Minibinder variants against an Lrp-family regulator

The target was a DNA-binding transcriptional regulator of the Lrp family from Pseudomonadota.

Target sequence: MAESDRKLNLDPTDLRVLELLQNNASLSNQDLAAAAHTSPATCLRRVKRLVEAGVIERRVAILSPEKLGAGLTVLAEITLDRQGAEHLAAFEARAVAEPAVQQCYRVSPGPDFMLVMQAPDMAGYHALVQRLFTQDANVRNVKAFFNVHRAKFEPRIALPVIA

Starting binder sequence: DRFRDQFIDEMVEFAAHYREYHRHDPKKFRRMLADTLRALSPEERRMFLRRYREYLRRERRRRR

Co-folded model of the target and the binder:
Amino acid sequence: MAESDRKLNLDPTDLRVLELLQNNASLSNQDLAAAAHTSPATCLRRVKRLVEAGVIERRVAILSPEKLGAGLTVLAEITLDRQGAEHLAAFEARAVAEPAVQQCYRVSPGPDFMLVMQAPDMAGYHALVQRLFTQDANVRNVKAFFNVHRAKFEPRIALPVIA
Amino acid sequence: DRFRDQFIDEMVEFAAHYREYHRHDPKKFRRMLADTLRALSPEERRMFLRRYREYLRRERRRRR
């Protein structure tokens, strides 16, 4: 096996299972097995192993914020005054603990973090700004980008071509 | 408090772009604007509306 393949330790059947689940995780085990060209018993074991290994992190429903009336997505660049490892970790922990923060990335170059936040409305976002940014003296700058339209949302990972 | 001025300016730009993007469905803009104004104090609403009108005037001049 190539060194890169050993790192993932995934065979072609694993890749077919992952691709099918990325597209539709509601497939029955029987339908998944058929589409992946394996037996139902083997398919079940493979999925279990992929979950236990953390290759499949979670299986969740993707909801429509617009249809639920929860429609304010905000992306933000966050810059701290003090940027030592302890200070970055402290802000990160607070951001991760905040339910309205959907995604939190330490980034480079530029700001220290990129956040994606989901608020029910502008008042909810304003309250989040107060809790997470205004009250933190180490937050030097917050640059917010308000979502006008979500043209695409596909959290899929490109997989090697299946032969 | 210390991000208030920046917050209002960001909301002004958002409102202008949201109105333009959804120009064929003005109910969406009206709902977004009402939501935005509810998040602001009376003083902040006056600041927002004044800066919004100024922003639109500048954008109209740029597009001519």

All structures and binding effects described here were computed, and only experiments could confirm them.

1. Per the model, the binder mutation D35->K probably lowered affinity relative to the starting design, which remained the current lead. On the binder's second helix, D35 had packed against target D121 and M122 and hydrogen-bonded to the M122 backbone. Lysine removed the like-charge pairing with D121 but gave no reliable pose, suggesting that the hydrogen bond mattered more than the repulsion.

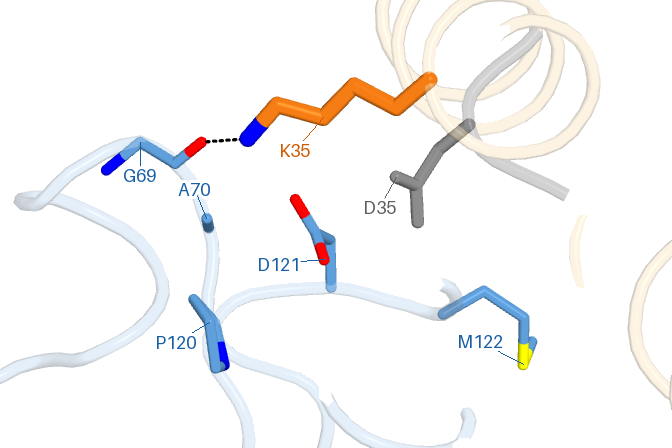
D35->K near target D121 and M122, with the old side chain gray, the new one orange and target residues blue. Throughout, dashed lines are the polar contacts of just the one model drawn; only those that persist from model to model count as bonds in the text.

2. The binder bearing D1->Q, F7->Q, D35->Y and A39->E was predicted to stick far worse than the current lead. It could not be placed with confidence. F7 had rested on target M122, Y125 and H126, and A39 on M122 and A123. Polar replacements may have suited this largely nonpolar patch poorly, but no single mutation could be blamed.

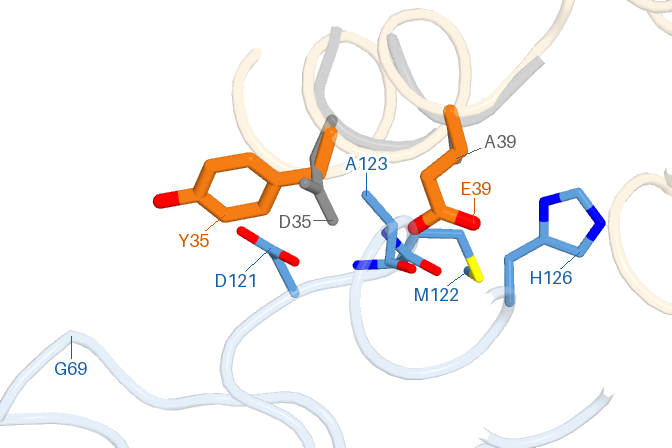
A39->E and D35->Y, laid onto the earlier pose, near target D121, M122 and A123.

3. In silico, D35->Q lowered affinity. Glutamine still packed against target D121 but lost both the packing and the backbone hydrogen bond at M122. That residue begins a target helix, where exposed backbone amides plausibly favored a short, negatively charged acceptor over a longer, neutral one.

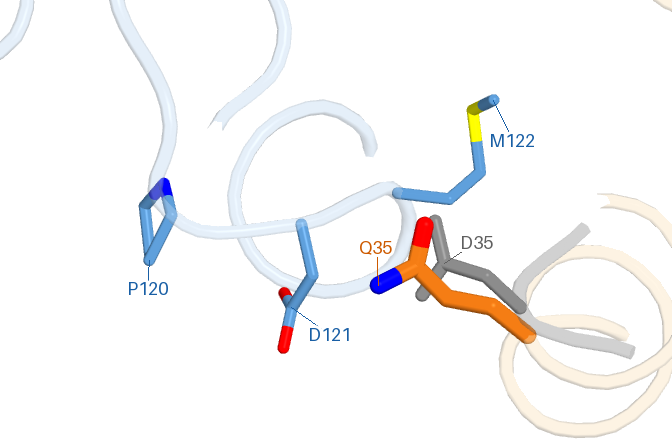
D35->Q beside target P120, D121 and M122.

4. Incorporating E10->L was expected to reduce affinity. From the binder's first helix, E10 had packed on A144, in a target strand, and hydrogen-bonded to its backbone. A leucine side chain cannot make that bond, which may explain why the variant had no dependable pose.

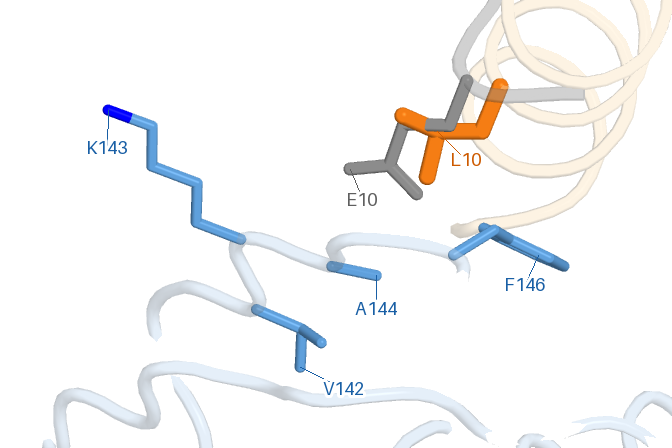
E10->L near target V142, K143, A144 and F146.

5. With Q6->M and Y21->S, predicted affinity decreased. Q6 had hydrogen-bonded to the backbone of target V142, while Y21 had lain against V148 and H149 and hydrogen-bonded to the latter. Methionine is a poor bonding partner and serine lacks tyrosine's reach, but the pose was uncertain and their effects could not be separated.

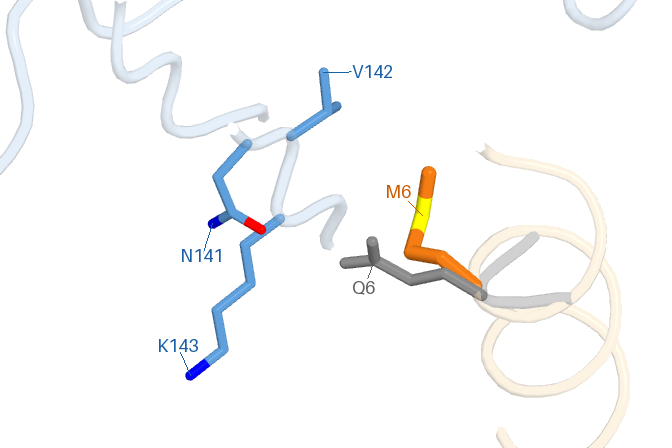
Q6->M near target N141, V142 and K143.

6. Per the model, F7->L with Y21->M probably weakened binding. L7 kept target Y125 but lost M122 and H126, while M21 kept V148 but lost H149. Binder Y18 and H22 also let go of V148, and D35 stopped packing on D121. Contact thus thinned well beyond the mutated positions, although both replacements were hydrophobic.

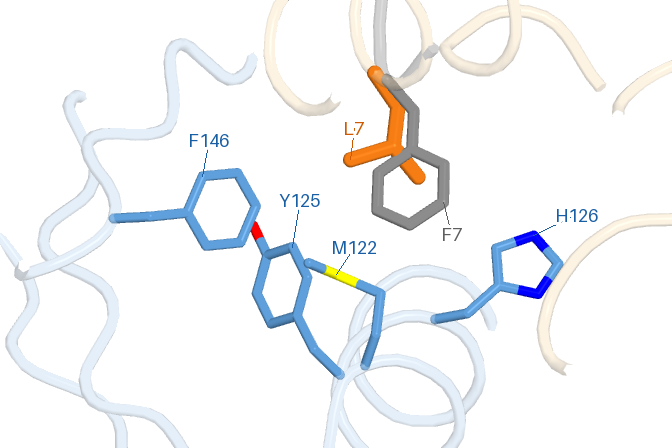
F7->L near target M122, Y125, H126 and F146.

7. The binder bearing F7->H was predicted to stick better than the current lead, and replaced it. H7 packed on target V129 instead of M122, Y125 and H126. Binder R4 and M11 now packed on H126, with R4 also hydrogen-bonding to it, although D35 lost its packing on M122. The smaller ring may have let its neighbors settle against the target helix.

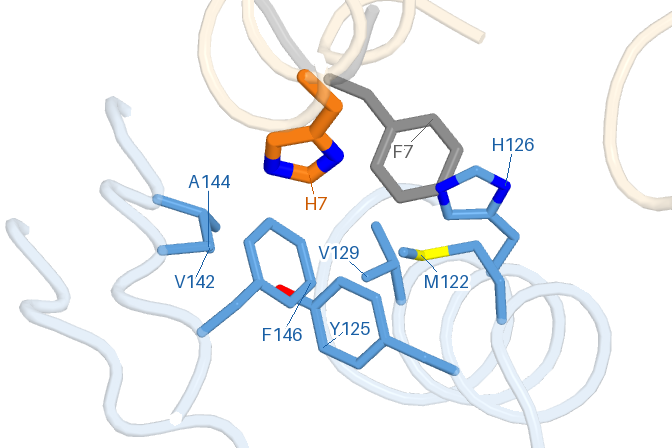
F7->H near target M122, Y125, H126 and V129.

8. In silico, F3->V with R4->M lowered affinity sharply, and no credible pose emerged. F3 had nestled among target F133, T134 and the stretch from V139 to V142, a space that valine was probably too small to fill. Methionine also gave up R4's hydrogen bond to H126, so either mutation could have contributed.

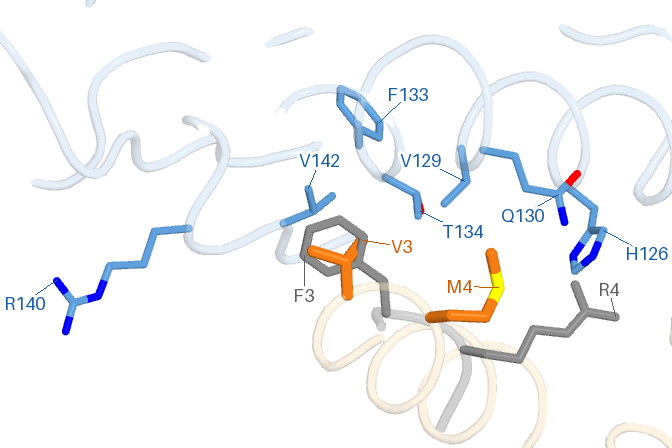
F3->V and R4->M near target H126, F133, T134, R140 and V142.

9. Incorporating R4->T, Q6->Y, M11->V and F14->M was expected to reduce affinity greatly. The model found no convincing placement. M11 had packed on target M122, H126 and F146, and F14 on L72, M122, F146 and V148. Shrinking both may have hollowed out this hydrophobic cluster, though the hydrogen-bonding residues R4 and Q6 were replaced at the same time.

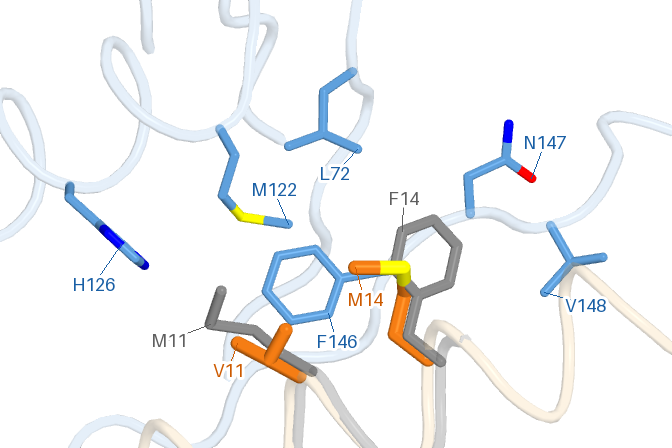
F14->M and M11->V, laid onto the earlier pose, near target L72, M122, F146 and V148.

10. With R2->K, H7->N, H22->E and T36->Y, computed affinity fell. R2 had hydrogen-bonded to the target backbone at F133, T134, D136 and V139. Lysine, lacking arginine's broad guanidinium group, retained only V139. E22 lost the bond to the V148 backbone, F3 traded V139 and R140 for V129, and M11 left H126. A new hydrogen bond from N7 to H126 and packing of Y36 on M122 apparently did not compensate.

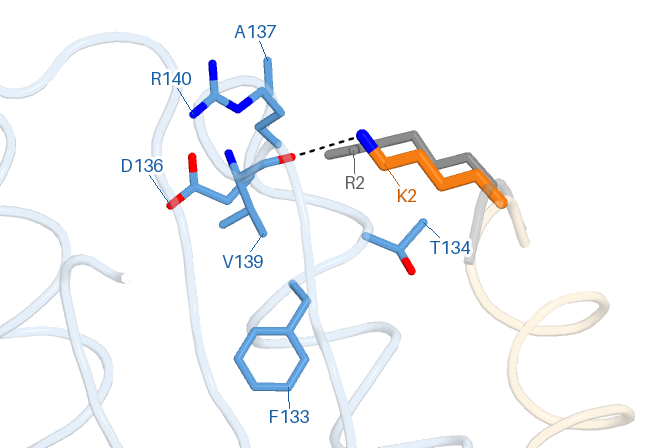
R2->K near target F133, T134, D136 and V139.

11. Per the model, F3->I with D35->M probably lowered affinity by a wide margin, and the pose was unreliable. Isoleucine remained hydrophobic but lacked the flat ring that had lain against target F133 and V142. Methionine could not reproduce aspartate's bond to the M122 backbone. Either loss, or both, may have been responsible.

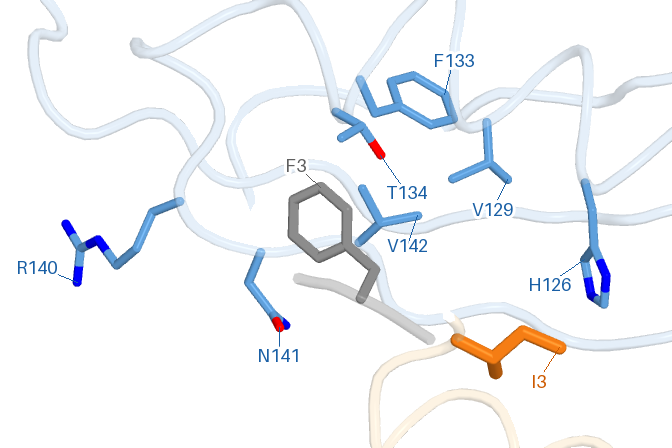
F3->I, laid onto the earlier pose, near target F133, T134 and V142.

12. The binder bearing R2->K, F3->H, M11->F and Y18->E was predicted to stick far worse than the current lead. Its position on the target was unresolved. The mutations altered both residues gripping the region around target F133, added bulk beside M122 and F146, and put a charge where tyrosine had covered V148. Their individual costs were unknown.

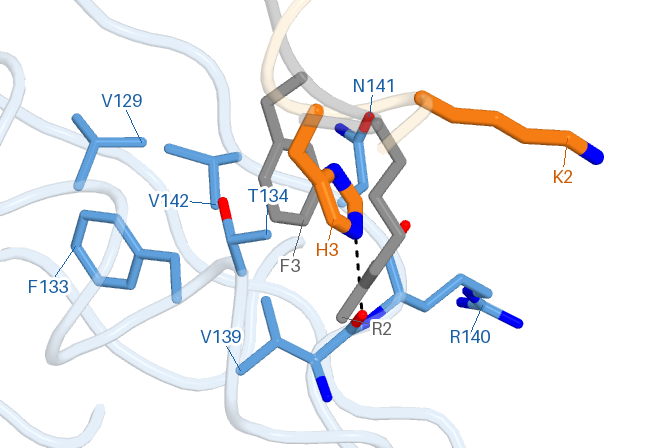
F3->H and R2->K near target F133, T134, V139 and V142.

13. In silico, D35->G lowered affinity. Glycine only grazed target M122, with no hydrogen bond, and binder F3 lost its packing on R140. As with lysine and glutamine, removing the negative charge beside target D121 brought no net benefit, again pointing to the value of aspartate's bond to the backbone.

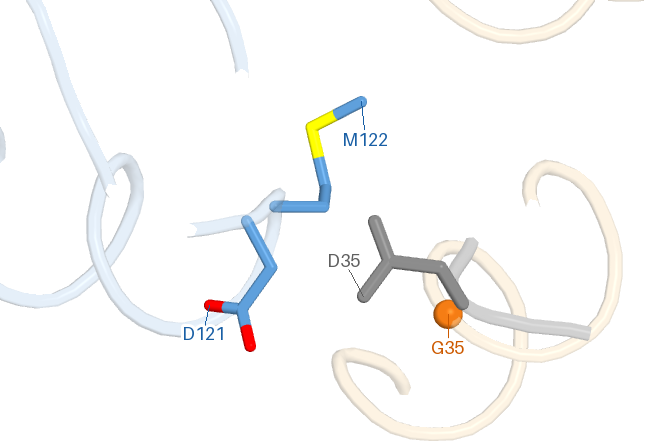
D35->G beside target D121 and M122.

14. Incorporating H17->A and T36->I was expected to boost affinity, and this variant became the current lead. Before and after, position 17 merely brushed target V148 and position 36 target M122, although neighboring D35 regained its packing on M122. The contacts explained little. Both new residues favor helices more than the old ones, so they may have steadied the binder.

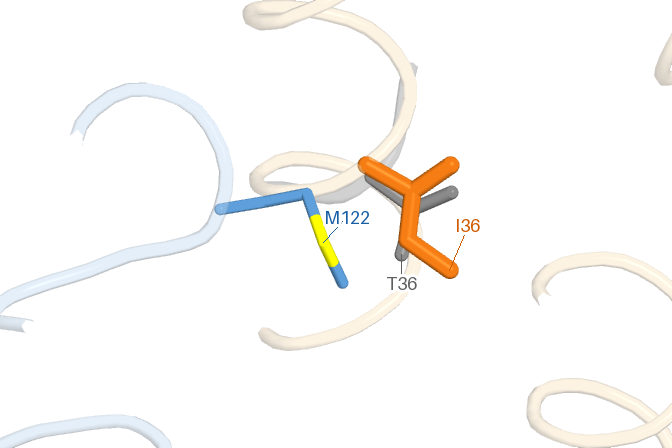
T36->I beside target M122.

15. With F3->H alone, predicted affinity dropped steeply. Histidine abandoned phenylalanine's packing from target F133 to V142, keeping only a faint touch on R140. Binder D1 lost a hydrogen bond to Q130, and R2 lost its bonds to T134 and D136, while H7 gained packing and a hydrogen bond at H126. The nonpolar phenyl ring seemed to anchor the binder's whole N-terminus.

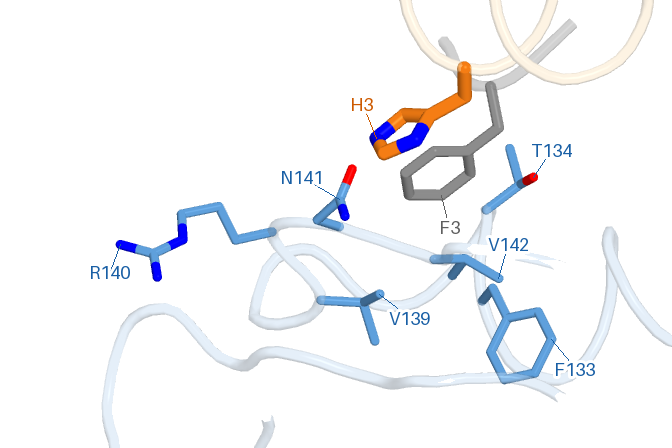
F3->H near target F133, T134, V139, R140 and V142.

16. Per the model, F3->Y with I36->P probably caused a large loss of affinity. No trustworthy pose was obtained. Tyrosine's hydroxyl may have fitted poorly among target F133, V139 and V142, but proline could equally have distorted the binder's second helix next to D35 and its bond to target M122.

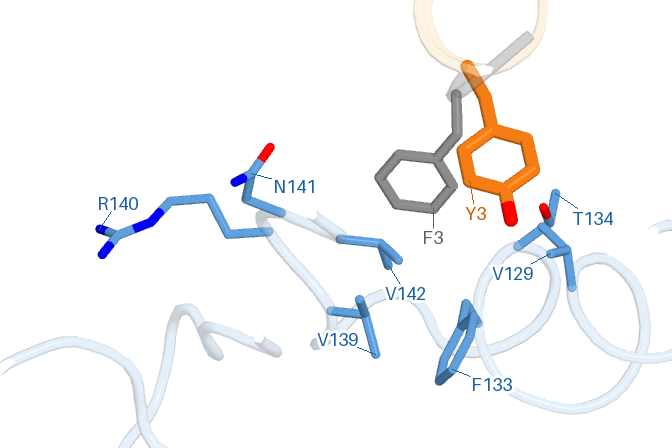
F3->Y, laid onto the earlier pose, near target F133, V139 and V142.

17. The binder bearing H7->M, E10->D, M11->I and Y18->A was predicted to stick better than the current lead, and took its place. D10 kept the contacts with target A144 and added packing and a salt bridge with K143. I11 preserved packing on M122 and F146, M7 moved from V129 to H126, and E44, on the binder's third helix, gained a hydrogen bond to H126. A18 scarcely reached V148, and R4, Q6 and H22 lost their hydrogen bonds to the target. The salt bridge was a plausible source of the gain, but no variant isolated it.

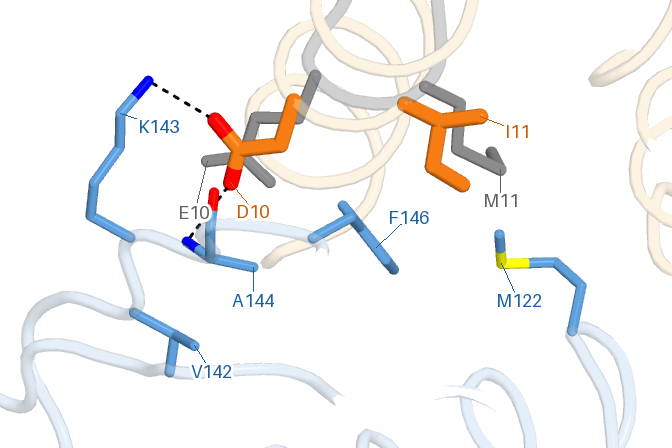
E10->D and M11->I near target M122, K143, A144 and F146.

Variant 17 was the best design overall, with a confidently modelled interface and far better predicted binding than the start. It carried M7, D10, I11, A17, A18 and I36.

Final binder sequence: DRFRDQMIDDIVEFAAAAREYHRHDPKKFRRMLADILRALSPEERRMFLRRYREYLRRERRRRR

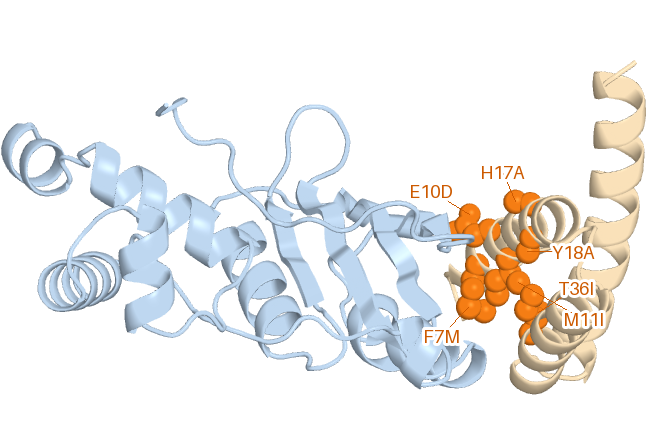
The whole final complex, with the target pale blue, the binder pale orange and side chains that differ from the start as orange spheres.

For this target, the predictions favored phenylalanine at binder position 3, seated among target F133, T134 and V139 to V142, with arginine at position 2 bonding to the adjacent backbone. They also favored aspartate at 35, bonded to the M122 backbone despite nearby D121, and an acidic residue at 10 for the A144 backbone, where aspartate also reached K143. Hydrophobic side chains at 11 and 14 covered the patch formed by target L72, M122, F146 and V148. Binder Y21 held V148 and H149, and the small A39 lay on M122 and A123, although none of these last positions was tested alone.

Position 7 was more permissive, with histidine or methionine appearing in improved designs, and the bonds made by R4, Q6 and H22 were dispensable in the final design. The predictions argued against replacing F3, since every variant that did so fared far worse, against exchanging D35 merely to relieve charge repulsion, and against trading the acid at position 10 for a hydrophobic side chain.